# Substitutions in a nanobody against a cyclophilin-like protein

The starting design is a nanobody that rests all three CDR loops and a little of its framework on a cyclophilin-like domain-containing protein from Actinomycetes. All structures and outcomes here are computed predictions, and none comes from an experiment.

Target sequence, possibly one domain of the protein: MNEGTPITFTVGDRTIRARLNNSDAARDFEEMLPVTLPWFRNLDIEYISELSDPLTETGPFYTDVQPGDIVYYNPRDSVTIIYEPTSSVPTLTKMGEITSDVSVFEDLPANVDMRIEAG

Starting nanobody: EVQLVESGGGVVQPGGSLRLSCAASGFTFSDADFYWYRQAAGIERELIASISYKGSTEYVKSVKGRFTISRDNSENTMYLQMNSLRAEDTGLYYCATIRFEGGNMIRKVHWGQGTLVTVSS

Backbone model:
Amino acid sequence: MNEGTPITFTVGDRTIRARLNNSDAARDFEEMLPVTLPWFRNLDIEYISELSDPLTETGPFYTDVQPGDIVYYNPRDSVTIIYEPTSSVPTLTKMGEITSDVSVFEDLPANVDMRIEAG
Amino acid sequence: EVQLVESGGGVVQPGGSLRLSCAASGFTFSDADFYWYRQAAGIERELIASISYKGSTEYVKSVKGRFTISRDNSENTMYLQMNSLRAEDTGLYYCATIRFEGGNMIRKVHWGQGTLVTVSS
């Protein structure tokens, strides 16, 4: 089964590995790469990047959020990396997942630029 | 205290119309995203419509073209106009919100108490 596109986040000398799925939102996000985006920490459970242009959102909406999930919140055009257990919110589409140690996000600055590239 | 109060439910014949209101208090209305859910007997609540803080709307397929979600920031009120009502639209209708403070999402859904819509001949 095709699992989608591997991608890498780079922050200083740290490398965080992930995989995008085959959703329309993930496909649109992949077309932006390579890119450096600003991210901010919310509630000590997630990092959020608000995009300047919306991704194509076609559902299905996802309610079973887990640490490591990369999700899209379409009312705010936001890509979100969840790194701690939390409840879902409405209108999330799963775009992918972190494939390396998610605990790295506990040590990142509250506001951080991350470079993202395919591979 | 965050409060959402729905009103406007009632009994209507198939093909009829109703307008639901969701009056909000206790938070900055203009910064929040809003949702309508419905719950038929014995079924889990289902999202039917959403409206973002900027006014962007989305609908599930079963109500698209018949229902219109809207918001009036000056009245701190969200609405659902329901046209061409069908028997399967019968249920408790809930408004819900995701609030933002200082640009940050408050990751807790707040719910109203619900208003009953009954579509029967």

Numbering runs sequentially along each chain, not by an antibody scheme. CDR1 meets target Tyr73, Pro75, Arg76, Pro90 and Thr91, with CDR2 alongside, while CDR3 stretches from target Arg76 across Val89 to Glu46. Each variant is made from, and compared with, the best design so far, called the incumbent.

1. What happens with Phe100 to Gly and Met105 to Tyr in CDR3, where Phe100 touches target Arg76 and Met105 touches target Tyr73 and Val89? The variant is predicted to bind more weakly. It has no reliable pose, and neither substitution can be singled out.

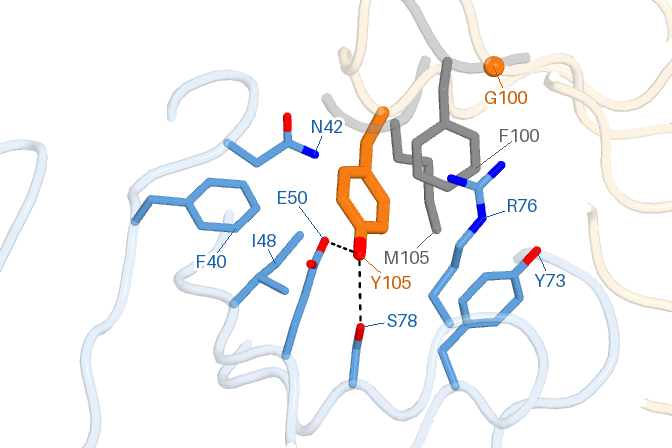
Phe100 to Gly and Met105 to Tyr near target Asn42, Tyr73 and Arg76, with old side chains gray, new ones orange and target residues blue. Each close-up shows one of several predicted models, with close polar atoms joined by dashes; some don't hold up in repeat predictions, and the text doesn't count them.

2. In CDR1, Asp33 hydrogen-bonds to target Tyr73, touches Pro75 and forms a salt bridge with Arg76. How does Asp33 to Glu fare? It comes out far behind in the prediction, with its placement uncertain. The charge is unchanged, so side-chain length probably matters.

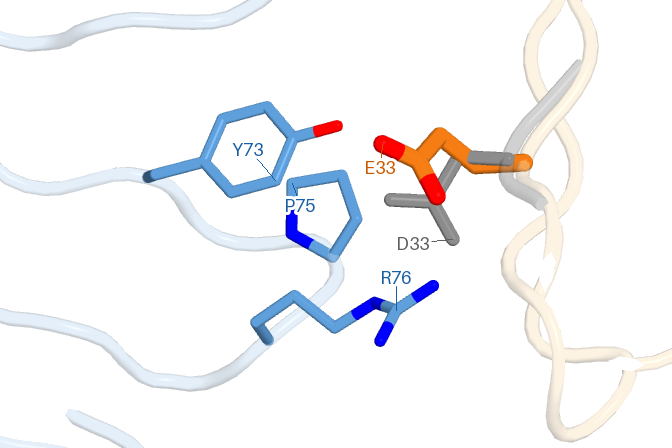
Asp33 to Glu, laid onto the earlier design's pose, with target Tyr73, Pro75 and Arg76.

3. What does Ile98 to Arg do where CDR3 lies against target Val89 and Pro90? Predicted binding is weaker. No dependable pose emerges, but a charged group plausibly suits these nonpolar neighbors poorly.

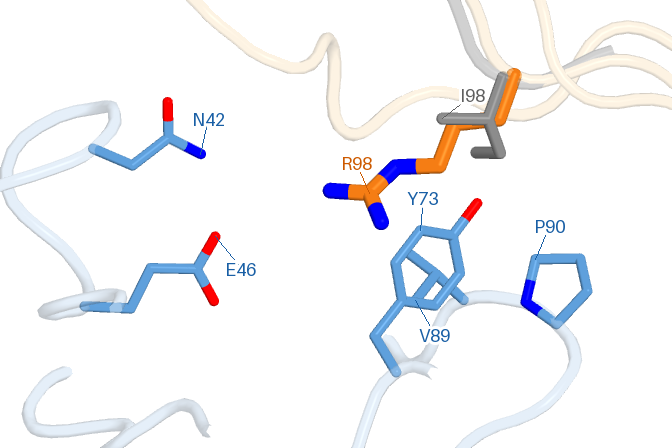
Ile98 to Arg near target Tyr73, Val89 and Pro90.

4. Tyr35 in CDR1 hydrogen-bonds to target Tyr73 and rests on Pro90 and Thr91. What follows from Tyr35 to Phe? The variant is predicted to bind more tightly and becomes the incumbent. Phe35 gives up the hydrogen bond but packs against target Tyr73 and Pro75 as well as Pro90 and Thr91. This ring-rich patch seems to prefer nonpolar contact to a hydroxyl, which is costly to strip of water.

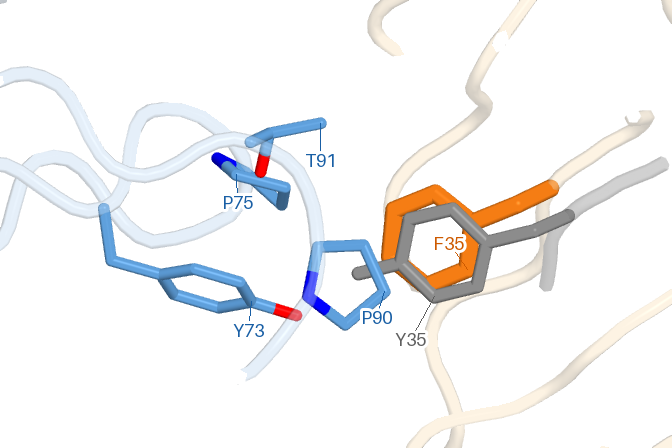
Tyr35 to Phe among target Tyr73, Pro75, Pro90 and Thr91.

5. Arg107 in CDR3 forms a salt bridge with target Glu46, hydrogen-bonds to Thr86 and the Ser87 backbone, and lies against Leu43, Ile45 and Val89. What if Arg107 to Leu accompanies Phe35 to Tyr, in the patch just described? The pair falls far behind in the prediction and has no trustworthy pose. Leucine cannot make arginine's polar bonds, though either substitution could contribute.

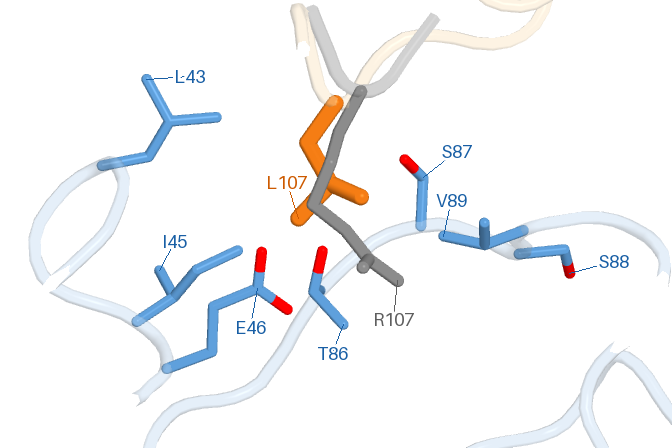
Arg107 to Leu near target Glu46, Thr86 and Ser87.

6. How does Ile98 to Leu fare at the contact with target Val89 and Pro90? It comes out ahead in the prediction and is carried forward. Leu98 touches target Tyr73 and Val89. Given the earlier arginine result, the site appears to favor a nonpolar side chain, with leucine's branching the better fit.

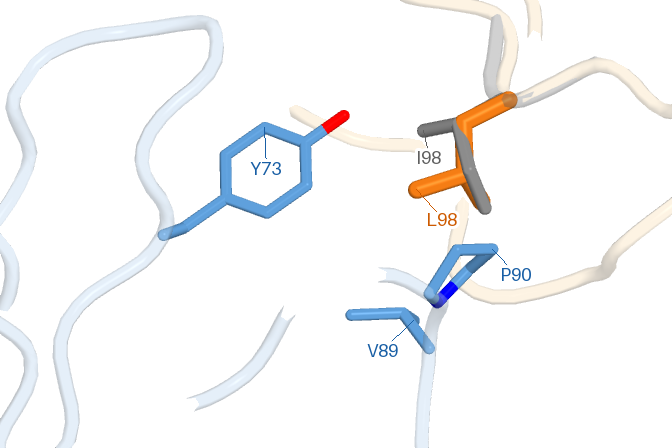
Ile98 to Leu beside target Tyr73, Val89 and Pro90.

7. Ser52 in CDR2 touches target Pro75, while binder Arg107 holds its network around target Glu46. What comes of Ser52 to Asp with Arg107 to Ser? This variant is predicted to bind much more weakly. Its pose is unresolved, so both the loss of arginine's reach and the added negative charge remain possible causes.

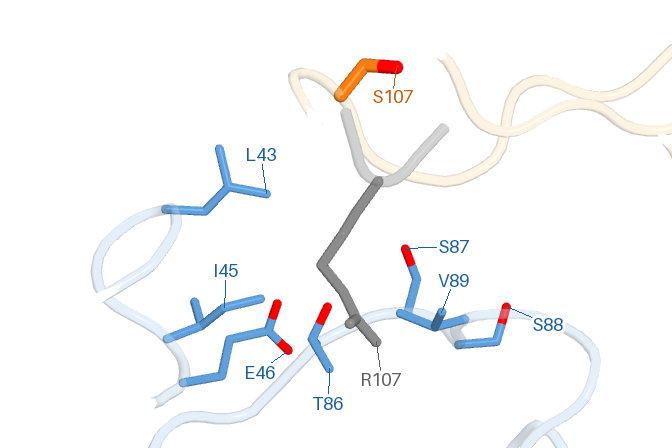
Arg107 to Ser with target Glu46, Thr86 and Val89.

8. Binder Asp33 engages target Tyr73, Pro75 and Arg76, and binder Met105 now has a backbone hydrogen bond to target Asn42 besides touching Tyr73 and Val89. Where do Asp33 to Ile and Met105 to Phe leave the design? They put it far behind in the prediction, without a credible pose. Isoleucine cannot form aspartate's polar bonds, but its effect is not separable from that of the new ring.

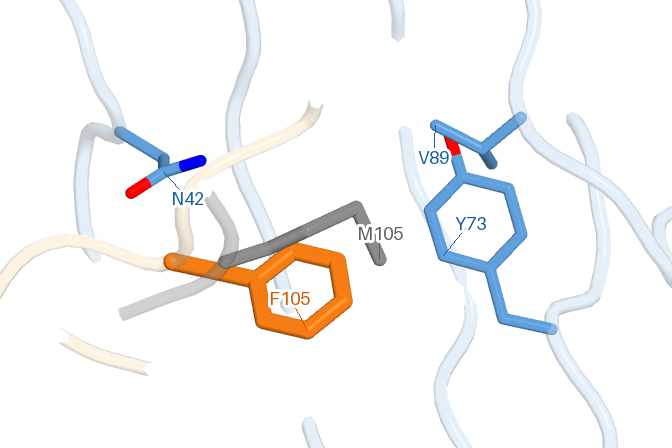
Met105 to Phe near target Asn42, Tyr73 and Val89.

9. Glu58 in CDR2 only grazes target Asn74, and Asn104 in CDR3 just brushes target Phe40 and Asn42. What about Glu58 to Leu with Asn104 to Arg? The variant is predicted to bind more tightly, and both substitutions join the incumbent. Leu58 rests against target Glu57, Phe61 and Asn74, while binder Arg104 lies on target Phe40 and hydrogen-bonds to the Arg41 backbone. Either set of contacts may help, as may removing a negative charge that started out near target Glu57.

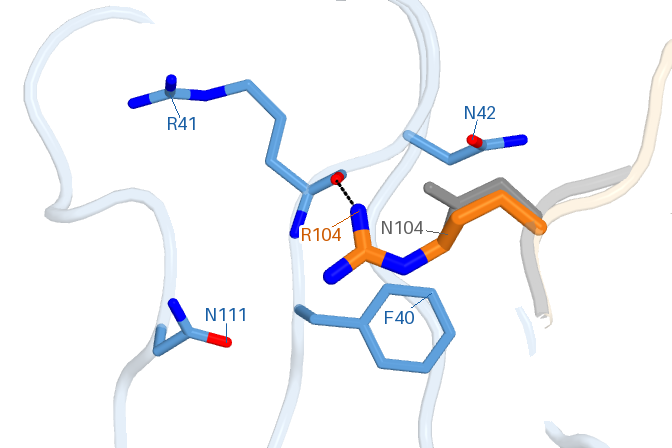
Asn104 to Arg beside target Phe40, Arg41 and Asn42.

10. What does Met105 to Phe do alone, where methionine meets target Asn42, Tyr73 and Val89? Predicted binding is much weaker. Phe105 keeps the backbone bond to target Asn42 and the Val89 contact but loses Tyr73, and binder Arg104 comes off target Phe40. A rigid ring probably cannot settle where the flexible chain does, and so disturbs its neighbor.

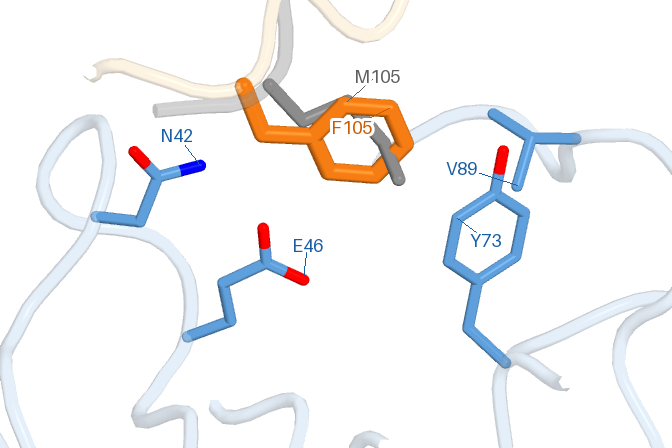
Met105 to Phe with target Asn42, Glu46, Tyr73 and Val89.

11. Binder Phe35 sits against target Tyr73, Pro75, Pro90 and Thr91. How does Phe35 to Tyr perform by itself in this incumbent? It lands far behind in the prediction. The hydrogen bond to target Tyr73 returns, at the expense of packing against Tyr73 and Pro75. As in variant 4, the packing appears to be worth more than the bond.

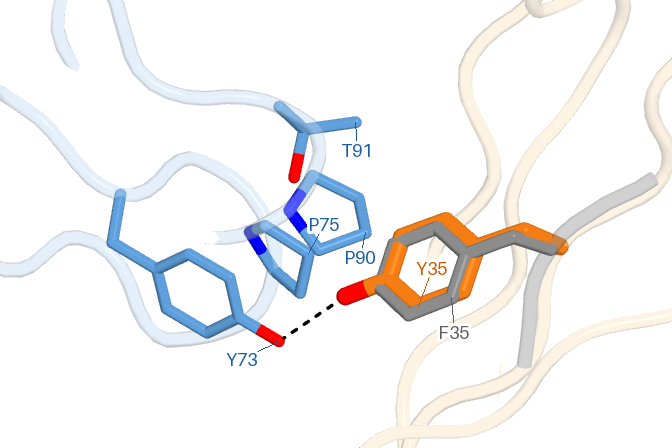
Phe35 to Tyr among target Tyr73, Pro75, Pro90 and Thr91.

12. And what of Phe35 to Leu, facing those same four target residues? The variant is predicted to bind far more weakly and cannot be placed reliably. Being nonpolar is apparently not enough here, and the broad, flat ring may be needed to fill the space.

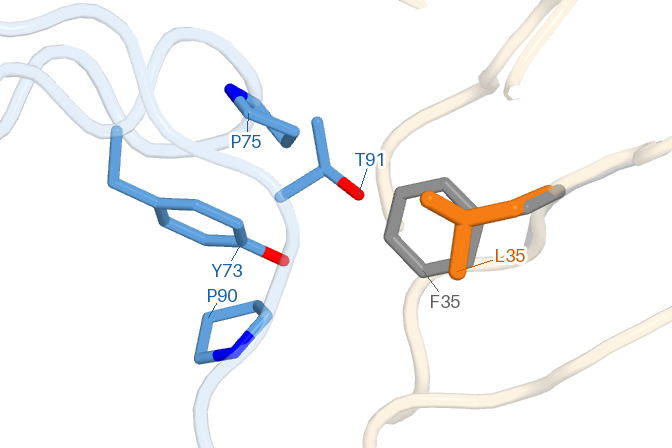
Phe35 to Leu among target Tyr73, Pro75, Pro90 and Thr91.

13. Binder Asp33 and Arg107 form salt bridges with target Arg76 and Glu46, respectively. What results from Asp33 to Phe with Arg107 to Trp? The prediction puts this pair far behind, with no settled pose. Neither aromatic side chain can form a salt bridge and both may crowd their sites, though each one's share is unknown.

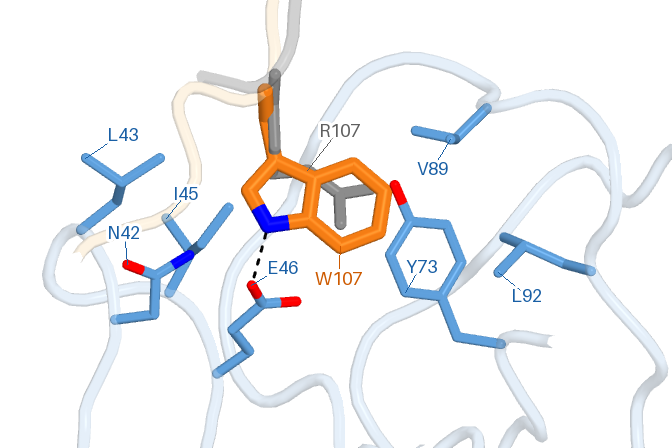
Arg107 to Trp near target Leu43, Ile45, Glu46 and Val89.

14. How does Ser52 to Asp fare on its own, where serine touches target Pro75? It is predicted to bind much more weakly. Asp52 still touches that proline, but binder Asp33 shifts its packing from target Pro75 to Arg76. Binder Leu58 also loses target Glu57, while binder Val60 gains target Phe61. A second carboxylate near the one on Asp33 may unsettle this region.

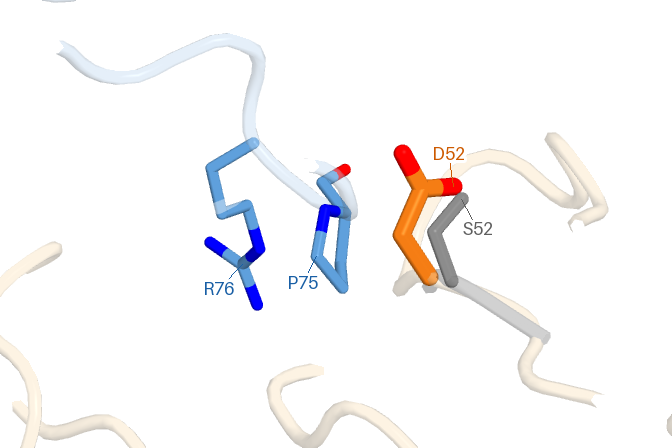
Ser52 to Asp beside target Pro75 and Arg76.

15. Binder Phe100 lies against target Arg76. What is the effect of Phe100 to Asp? The variant comes out far behind in the prediction. Asp100 keeps that contact and adds a salt bridge, while target Val89 loses binder Met105 and gains binder Val109. The charge pair apparently does not repay the loss of the ring and the altered loop packing.

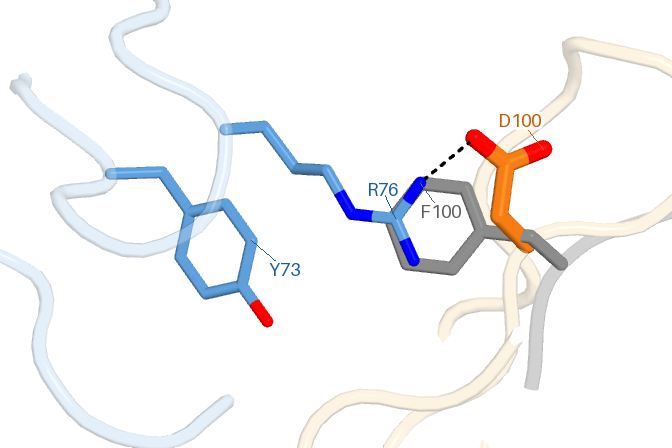
Phe100 to Asp with target Tyr73 and Arg76.

16. What does Leu58 to His do, where leucine spans target Glu57, Phe61 and Asn74? Weaker binding is predicted. Of those three, His58 retains only Asn74, which suggests that leucine's wider nonpolar contact contributes in its own right.

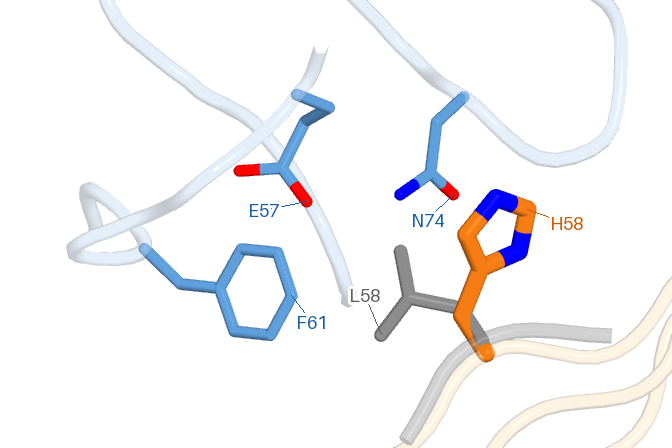
Leu58 to His near target Glu57, Phe61 and Asn74.

17. How does Phe100 to Trp fare at the contact with target Arg76? It comes out behind in the prediction. Trp100 reaches target Tyr73 as well as Arg76, but binder Met105 loses its backbone bond to target Asn42 and its contact with Val89. The larger ring seems to gain contact at another residue's expense.

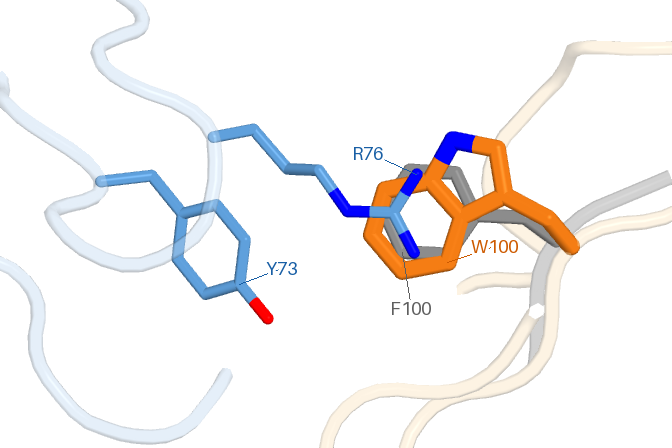
Phe100 to Trp with target Tyr73 and Arg76.

The best design overall is variant 9, which carries Tyr35 to Phe, Glu58 to Leu, Ile98 to Leu and Asn104 to Arg. It is predicted to bind far more tightly than the start, and its interface is modelled with confidence.

Final nanobody: EVQLVESGGGVVQPGGSLRLSCAASGFTFSDADFFWYRQAAGIERELIASISYKGSTLYVKSVKGRFTISRDNSENTMYLQMNSLRAEDTGLYYCATLRFEGGRMIRKVHWGQGTLVTVSS

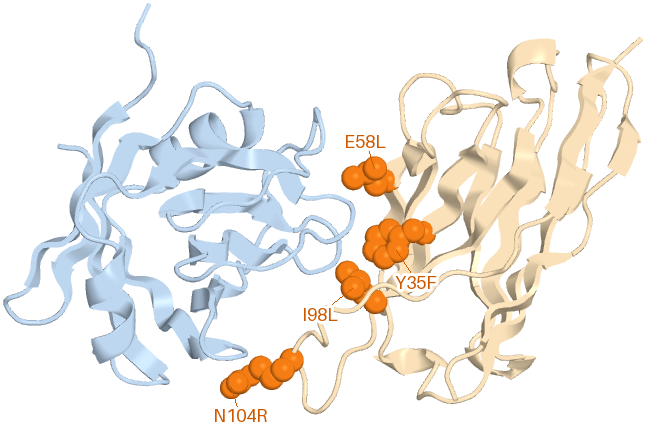
The whole final complex, with the target pale blue, the binder pale orange and side chains that differ from the start as orange spheres.

Against this target, the predictions favor closely fitted nonpolar side chains over target Tyr73, Pro75, Val89 and Pro90: a plain aromatic ring at binder position 35, leucine at 98 and flexible methionine at 105. They also favor keeping two charge pairs, binder Asp33 with target Arg76 and binder Arg107 with target Glu46, although Arg107 is only ever replaced alongside another residue.

Around that core, the preferred binder has a small, neutral serine at 52, leucine at 58 against target Phe61, and phenylalanine at 100 against target Arg76. Arginine at 104 adds contacts with target Phe40 and Arg41, but its separate value is untested.

The predictions disfavor tyrosine or leucine at binder position 35, a longer acid at 33, aspartate at 52 or 100, histidine at 58, arginine at 98, and bulkier aromatic side chains at 100 or 105. A new hydrogen bond or salt bridge is best weighed against the packing it displaces.